The binder covered a patch of a bacterial GIY-YIG domain-containing protein where a strand runs into a short helix, flanked by a glycine-rich loop and the N-terminal stretch.

Target sequence: MSYKLNFDKPLEFKPQYFKGLSGVVGIYFIFMKKKKVTYPFRDSKLIYIGMSEKKTNSIASRLSDHYNGKSSNLGLQNYQKITDLMFTYLNFSIIQSIWKYRIEDFESYLLLDFVREFGVYPICNNKTGFPELGEGYEGIVTVDWNYFN

Starting design, a 92-residue minibinder: DIDFDALVNDPDLSGDEIYERLMKAVKKVIAESKDPEEKRLAQIIYNFLKDLREGAESGEDFVAALKMNYEQFGVNPAFMALFRRIVREAAQ

Here is the predicted structure of the unmutated complex.
């Protein structure tokens, strides 16, 4: 069965919107509010795909670290200085309901799909693991990358 | 969702009472269901609710977080349908 990943309404990259994510793990997406990156095949506002797998380092914690300049991601820190950022996310619970493999494999799947569509990784993704993905992952989910137009 | 809005906006229920009702309802599905897939999805919902409450500073913050987080469950219609059934049970 194939699932269409539609994203919820975008949220401003501000601490008031991180609070509801203190109990949430999953995948988060940081993008520019008004500007796009010119990727090789196609433009996108999306600049970073991140993951939280442990409740002790929730999506809220990860976003807060990025926001406060406490993460190791210099690219995100610099983009935050020069433009307004937005975010959206996928809750691990919905991922678990559709994805029977590890969340790391799902993150790698998303990154691979982005590379196929845009030609390179998101500009602020400095570290990526690409496990070899078998053909069994193909067709499980369709990602709506147009959300980040 | 009418049933969800009725539960979370009920003036007679605190956020913690809403949490306890949802947990009771989902535990019942886990204990009683004969369908392995339904049990699997119910366990995921149980963990979601528990983690959300543990991450929230209050029952009111739990309810706010629940409102924020549940709509994407529609990506999997069976998961959303089970969640709505749990909500309906909790609203009784």

The binder met this surface mainly through helices 3 and 4 and the start of helix 5. Every structure and change in binding described here was computed, and none was measured. Each design was made from the baseline, the best design up to that point.

## Design 1: G55M

Gly55, in binder helix 3, only grazed target Ser22 and Gly23. With G55M, predicted affinity fell below the baseline's. Methionine packed against both residues and target Lys55, so the added contact brought no benefit, perhaps because this loop left little room for bulk. The substitution was dropped.

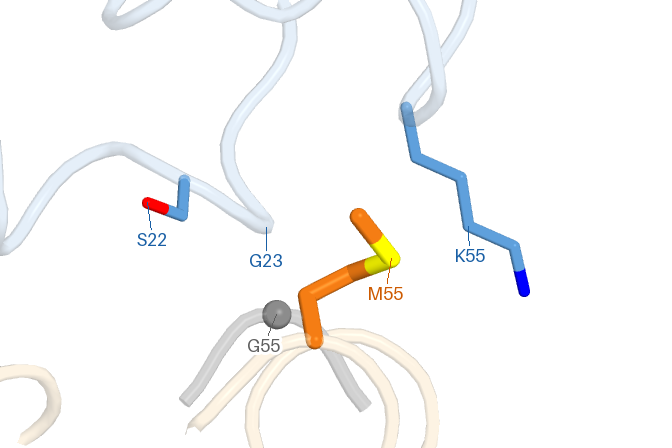
G55M beside target Ser22, Gly23 and Lys55, with the old side chain gray, the new one orange and target residues blue. Dashes in these pictures mark polar contacts in a single prediction; some don't hold up in repeat predictions, and the text doesn't count them.

## Design 2: N69H

Asn69, in binder helix 4, hydrogen-bonded to target Tyr89, Asn91 and the Gly20 backbone, and packed on Tyr89. The N69H variant was predicted to be a far weaker binder and was set aside. Histidine kept the Gly20 and Tyr89 bonds and reached target Val24, but lost Asn91. Binder Met68 also traded its backbone bond to Tyr89 for packing. In these surroundings, the ring probably disrupted the polar network along the strand.

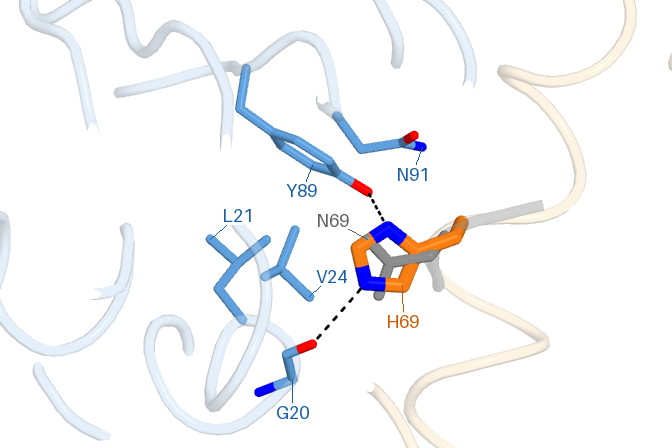
N69H with target Gly20, Leu21, Val24, Tyr89 and Asn91.

## Design 3: A65G

Binder Ala65, in helix 4, rested on target Gly20. With A65G, binding was expected to stay about level, and the baseline stood. Glycine scarcely reached Gly20, while binder Asp61, Met68 and Val75 gained packing. Either the methyl group mattered little or those gains offset its loss.

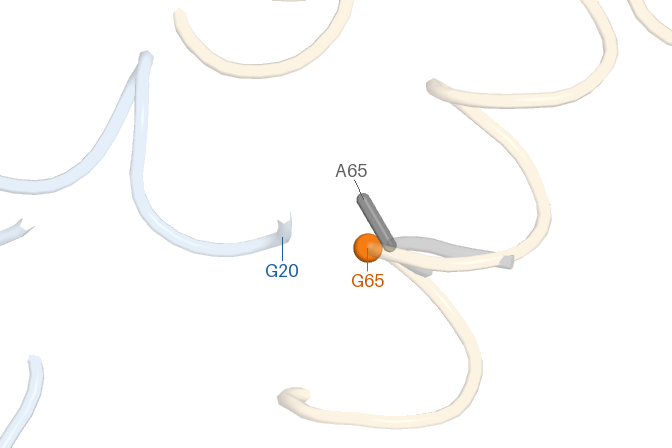
A65G next to target Gly20.

## Design 4: D51E, E71I, N76P, F79Y

Binder Asp51 formed a salt bridge with target Lys55, and Glu71 brushed target Asp8. Binder Asn76, in the loop after helix 4, hydrogen-bonded to target Ser97 and packed on Tyr3 and Ile98. Binder Phe79 lay on target Ser93, Ile94 and Ser97.

Together, the substitutions greatly weakened the modelled interaction, and none was kept. Glu51 exchanged the salt bridge for a hydrogen bond to Ser93, Ile71 made no lasting contact, and Tyr79 retained only Ile94. Pro76, which cannot donate hydrogen bonds, lost those to Ser97. A looser hold on the target helix was a plausible cause, though no single substitution could be blamed.

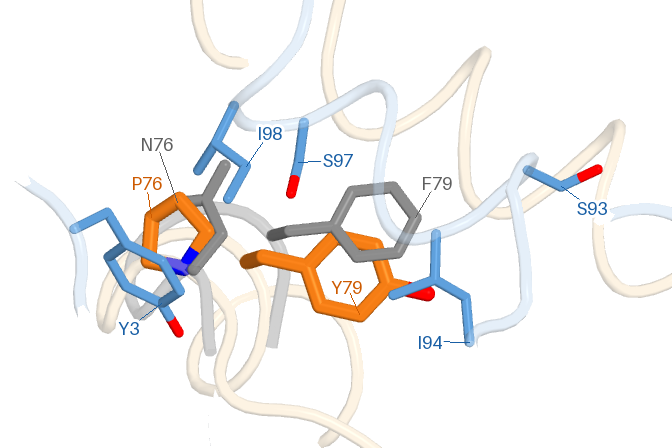
N76P and F79Y with target Tyr3, Ser93, Ile94, Ser97 and Ile98.

## Design 5: F48I, L52A, E71Y, N76S

In binder helix 3, Phe48 packed on target Asn91 and Ser93, and Leu52 skimmed the glycine-rich loop. Binder Glu71 lay near target Asp8, and Asn76 bonded to target Ser97.

The predicted interface was worse than the baseline's, which stayed in place. Ile48 shifted to target Ser93 and Ile94, Ala52 lost contact, and Tyr71 only brushed target Asn6 and Asp8. Ser76 touched target Tyr3 alone, and binder Arg40 lost its bond to the target Gln96 backbone. Fewer polar anchors on the helix may again have contributed.

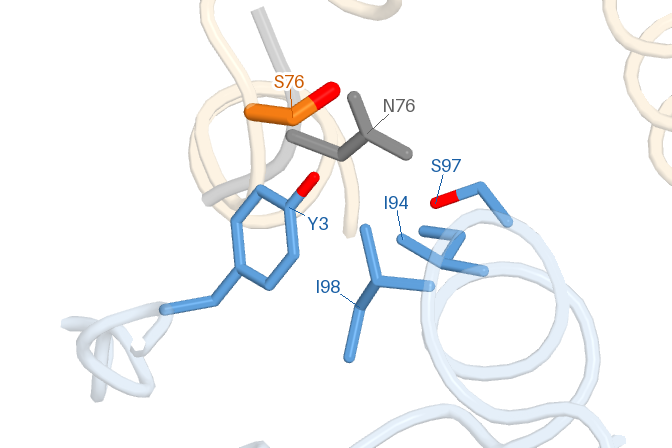
N76S with target Tyr3, Ile94, Ser97 and Ile98.

## Design 6: V75L

Val75, at the end of binder helix 4, packed on target Ile94. V75L lowered the predicted affinity and was discarded. Leucine also reached target Ile95 and Ile98, but binder Asn76 lost its bond to the Ser97 backbone. The larger side chain may have gained hydrophobic contact by displacing its neighbour.

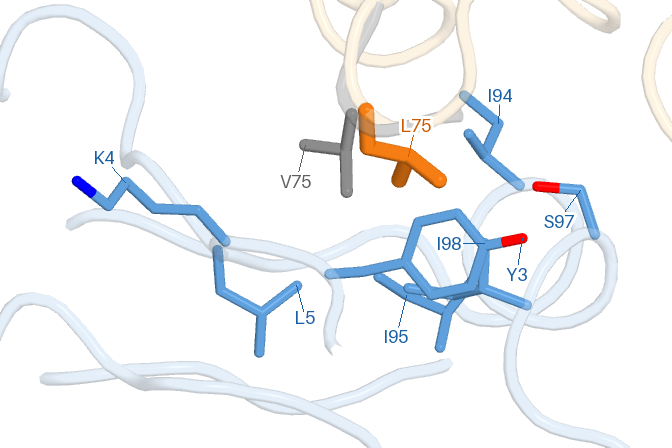
V75L among target Tyr3, Lys4, Leu5, Ile94, Ile95, Ser97 and Ile98.

## Design 7: R40Q, D51Q, N69I, Q72Y

Binder Arg40 bonded to the backbone of target Gln96 and Ser97, and Asp51 paired with target Lys55. Binder Asn69 and Gln72 both hydrogen-bonded to target Tyr89 and Asn91, with Gln72 also reaching Asp8.

This variant was computed to be a much weaker binder and was abandoned. It had no reliable placement on the target, so new contacts could not be read. Changing so many polar anchors at once probably cost it a defined fit.

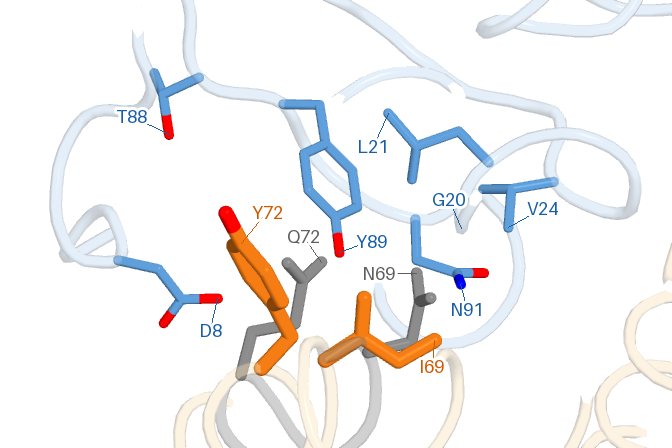
Q72Y and N69I, laid onto the earlier design's pose, near target Asp8, Gly20, Tyr89 and Asn91.

## Design 8: F79R

Phe79, in binder helix 5, covered target Ser93, Ile94 and Ser97. With F79R, binding was expected to decrease sharply, and phenylalanine stayed. The complex could not be modelled with confidence. A flexible, charged side chain was presumably a poor replacement for a ring lying on this uncharged helix face.

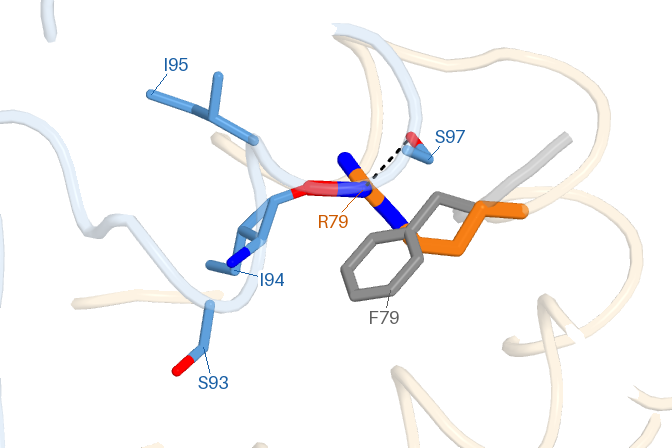
F79R with target Ser93, Ile94, Ile95 and Ser97.

## Design 9: G55S, D61W, M68I, V75W

Binder Gly55 grazed target Ser22 and Gly23, and Asp61 formed a salt bridge with target Lys19. Binder Met68 packed on target Gly20 and Leu21 and bonded through its backbone to Tyr89, while Val75 touched target Ile94.

The set severely weakened the predicted interaction and was not retained. Ser55 changed little, Trp61 lost the salt bridge, and Ile68 only brushed target Asp8 and Tyr89. Trp75 spread across target Leu5, Leu90, Ile94 and Ile95 and bonded to the Asn6 backbone. Those gains apparently could not offset the losses around Lys19 and Gly20, and the bulk itself may have hurt.

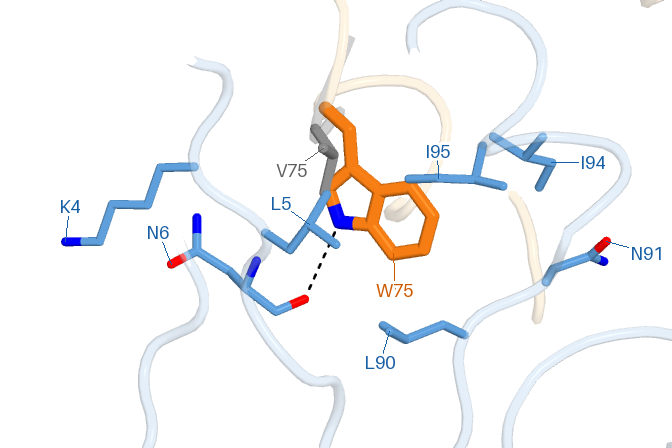
V75W with target Lys4, Leu5, Asn6, Leu90, Asn91, Ile94 and Ile95.

## Design 10: D51E, L52I, N69H, E71K

Binder Asp51 paired with target Lys55, and Leu52 skimmed the glycine-rich loop. Binder Asn69 bonded to target Gly20, Tyr89 and Asn91, and Glu71 sat near target Asp8.

The computed interface was better than the baseline's, and this design became the new baseline. Glu51 left Lys55, packed on target Val24, and bonded to Asn91, Ser93 and the Val25 backbone. His69 kept the Asn91 bond it had lacked in design 2, along with those to Gly20 and Tyr89. Ile52 and Lys71 made only slight contact, though lysine removed a like charge near Asp8. Binder Gln72 lost its Asp8 bond.

D51E and N69H had each appeared in designs predicted to be far weaker, so their value seemed to depend on context. A fuller network around Asn91 was a plausible explanation, but no substitution could take sole credit.

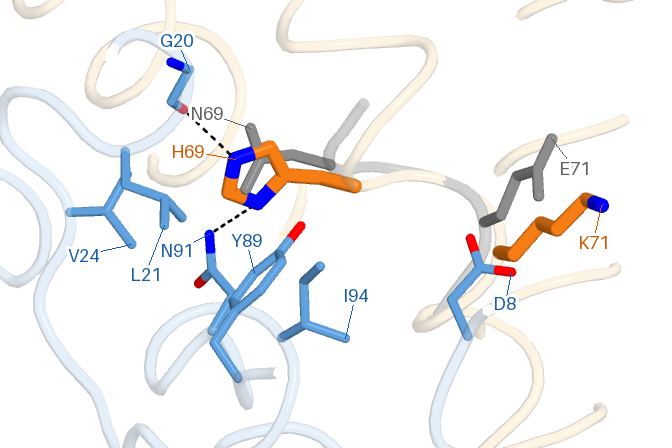
N69H and E71K with target Asp8, Gly20, Leu21, Val24, Tyr89, Asn91 and Ile94.

## Design 11: R40W, E54W, G55L, Q72E

Binder Arg40 bonded to the target helix backbone, close to the like charge of target Lys100. Binder Glu54 brushed target Lys55, and Gly55 grazed target Ser22 and Gly23. Binder Gln72 bonded to the backbone of target Tyr89 and Asn91.

Predicted affinity dropped steeply, no trustworthy pose emerged, and the baseline remained. Glutamate cannot donate hydrogen bonds to backbone carbonyls as glutamine can, but losing Arg40 or crowding the loop could equally have been responsible.

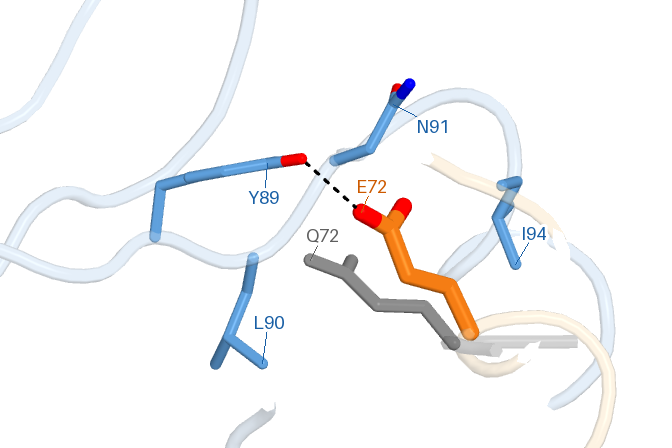
Q72E with target Tyr89, Leu90, Asn91 and Ile94.

## Design 12: L7F

Leu7, in binder helix 1, made no lasting contact with the target. The L7F variant was predicted to be neither appreciably stronger nor weaker, and was not adopted. Phenylalanine also stayed clear of the interface, which likely explained the indifference.

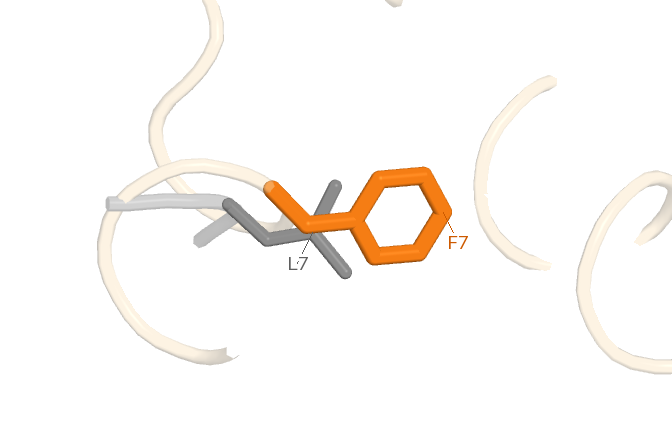
L7F, with no target residue near enough to be drawn.

## Design 13: F73L

Phe73, in binder helix 4, packed on target Ile94. With F73L, binding was expected to increase, and the substitution joined the baseline. Leucine kept the Ile94 contact. Binder His69 gained packing on Ile94 while losing target Val24 and its bonds to Gly20 and Tyr89. The smaller side chain may have let the helix settle around Ile94, although the contacts alone did not explain the gain.

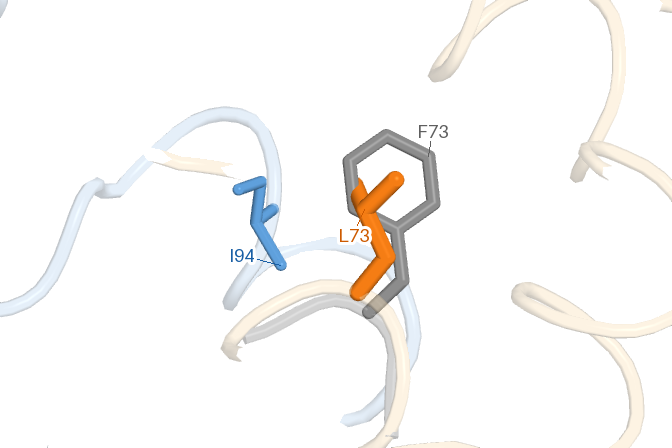
F73L against target Ile94.

## Design 14: F48Y, E51R, E54D, L73S

Binder Phe48 packed on target Asn91 and Ile94, and Leu73 also touched Ile94. Binder Glu51 bonded to target Val25, Asn91 and Ser93, while Glu54 brushed target Lys55.

These substitutions greatly weakened the predicted interaction and were dropped. With no dependable pose, the cause remained uncertain. Arginine reversed the charge at a hydrogen-bond acceptor near Lys55, and serine removed hydrophobic cover from Ile94.

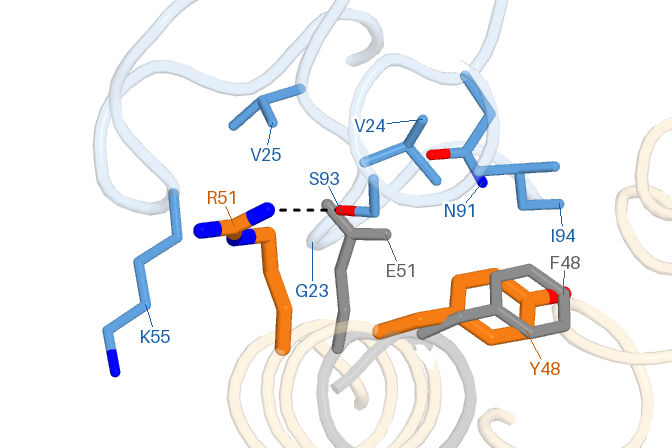
E51R and F48Y with target Gly23, Val24, Val25, Lys55, Asn91, Ser93 and Ile94.

## Design 15: L41F

Leu41, in binder helix 3, packed on target Ser97. With L41F, the predicted interface was about equal to the baseline's, so leucine stayed. Phenylalanine held the same contact. Binder Arg40 lost its Ser97 bond and Asn76 its Ser97 packing, while Val75 gained target Ile98, changes that may have roughly cancelled.

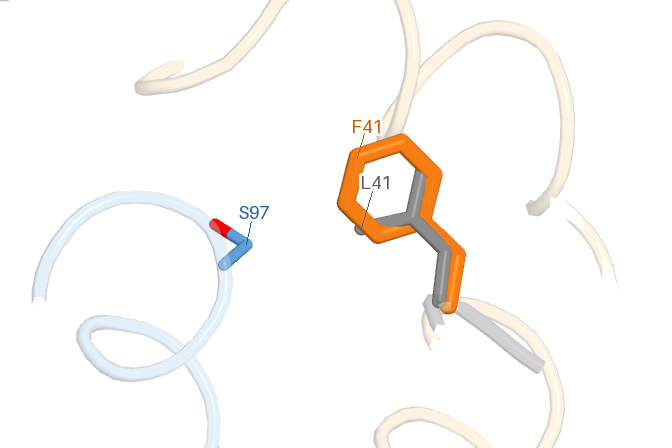
L41F against target Ser97.

## What the predictions favored

Design 13 was the best overall, carrying D51E, L52I, N69H, E71K and F73L. It had a confidently modelled interface and was predicted to bind far better than the starting design.

Final sequence: DIDFDALVNDPDLSGDEIYERLMKAVKKVIAESKDPEEKRLAQIIYNFLKEIREGAESGEDFVAALKMHYKQLGVNPAFMALFRRIVREAAQ

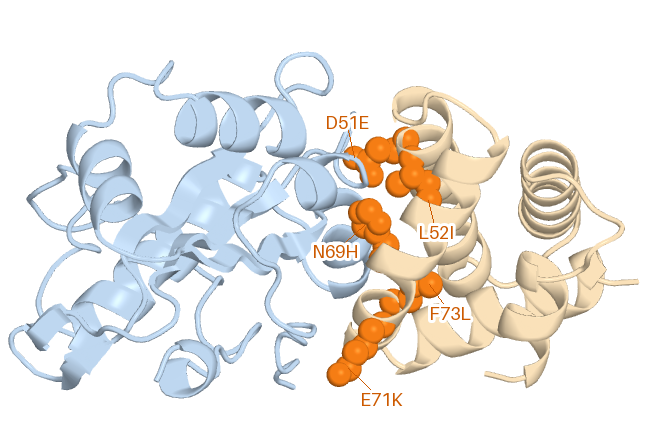
The final complex, with the target pale blue, the binder pale orange and side chains differing from the start as orange spheres.

The predictions favored hydrogen-bonding partners around target Tyr89 to Ser93: binder Gln72 for the strand backbone, and Glu51 with His69 for Asn91, the latter pair as introduced alongside Ile52 and Lys71. Target Ile94 suited hydrophobic cover from binder Phe48 and Leu73, with leucine preferred to phenylalanine at 73. Around target Ser97, the best design retained binder Phe79 for packing and Arg40 and Asn76 as backbone-bonding partners. At the other edge, binder Asp61 paired with target Lys19 and Met68 lay over target Gly20 and Leu21.

Binder positions 7, 41 and 65 tolerated the substitutions tried. The predictions argued against added bulk at 55 and 75, arginine at 79, histidine at 69 without accompanying changes, and replacing several polar anchors with side chains unable to make the same bonds.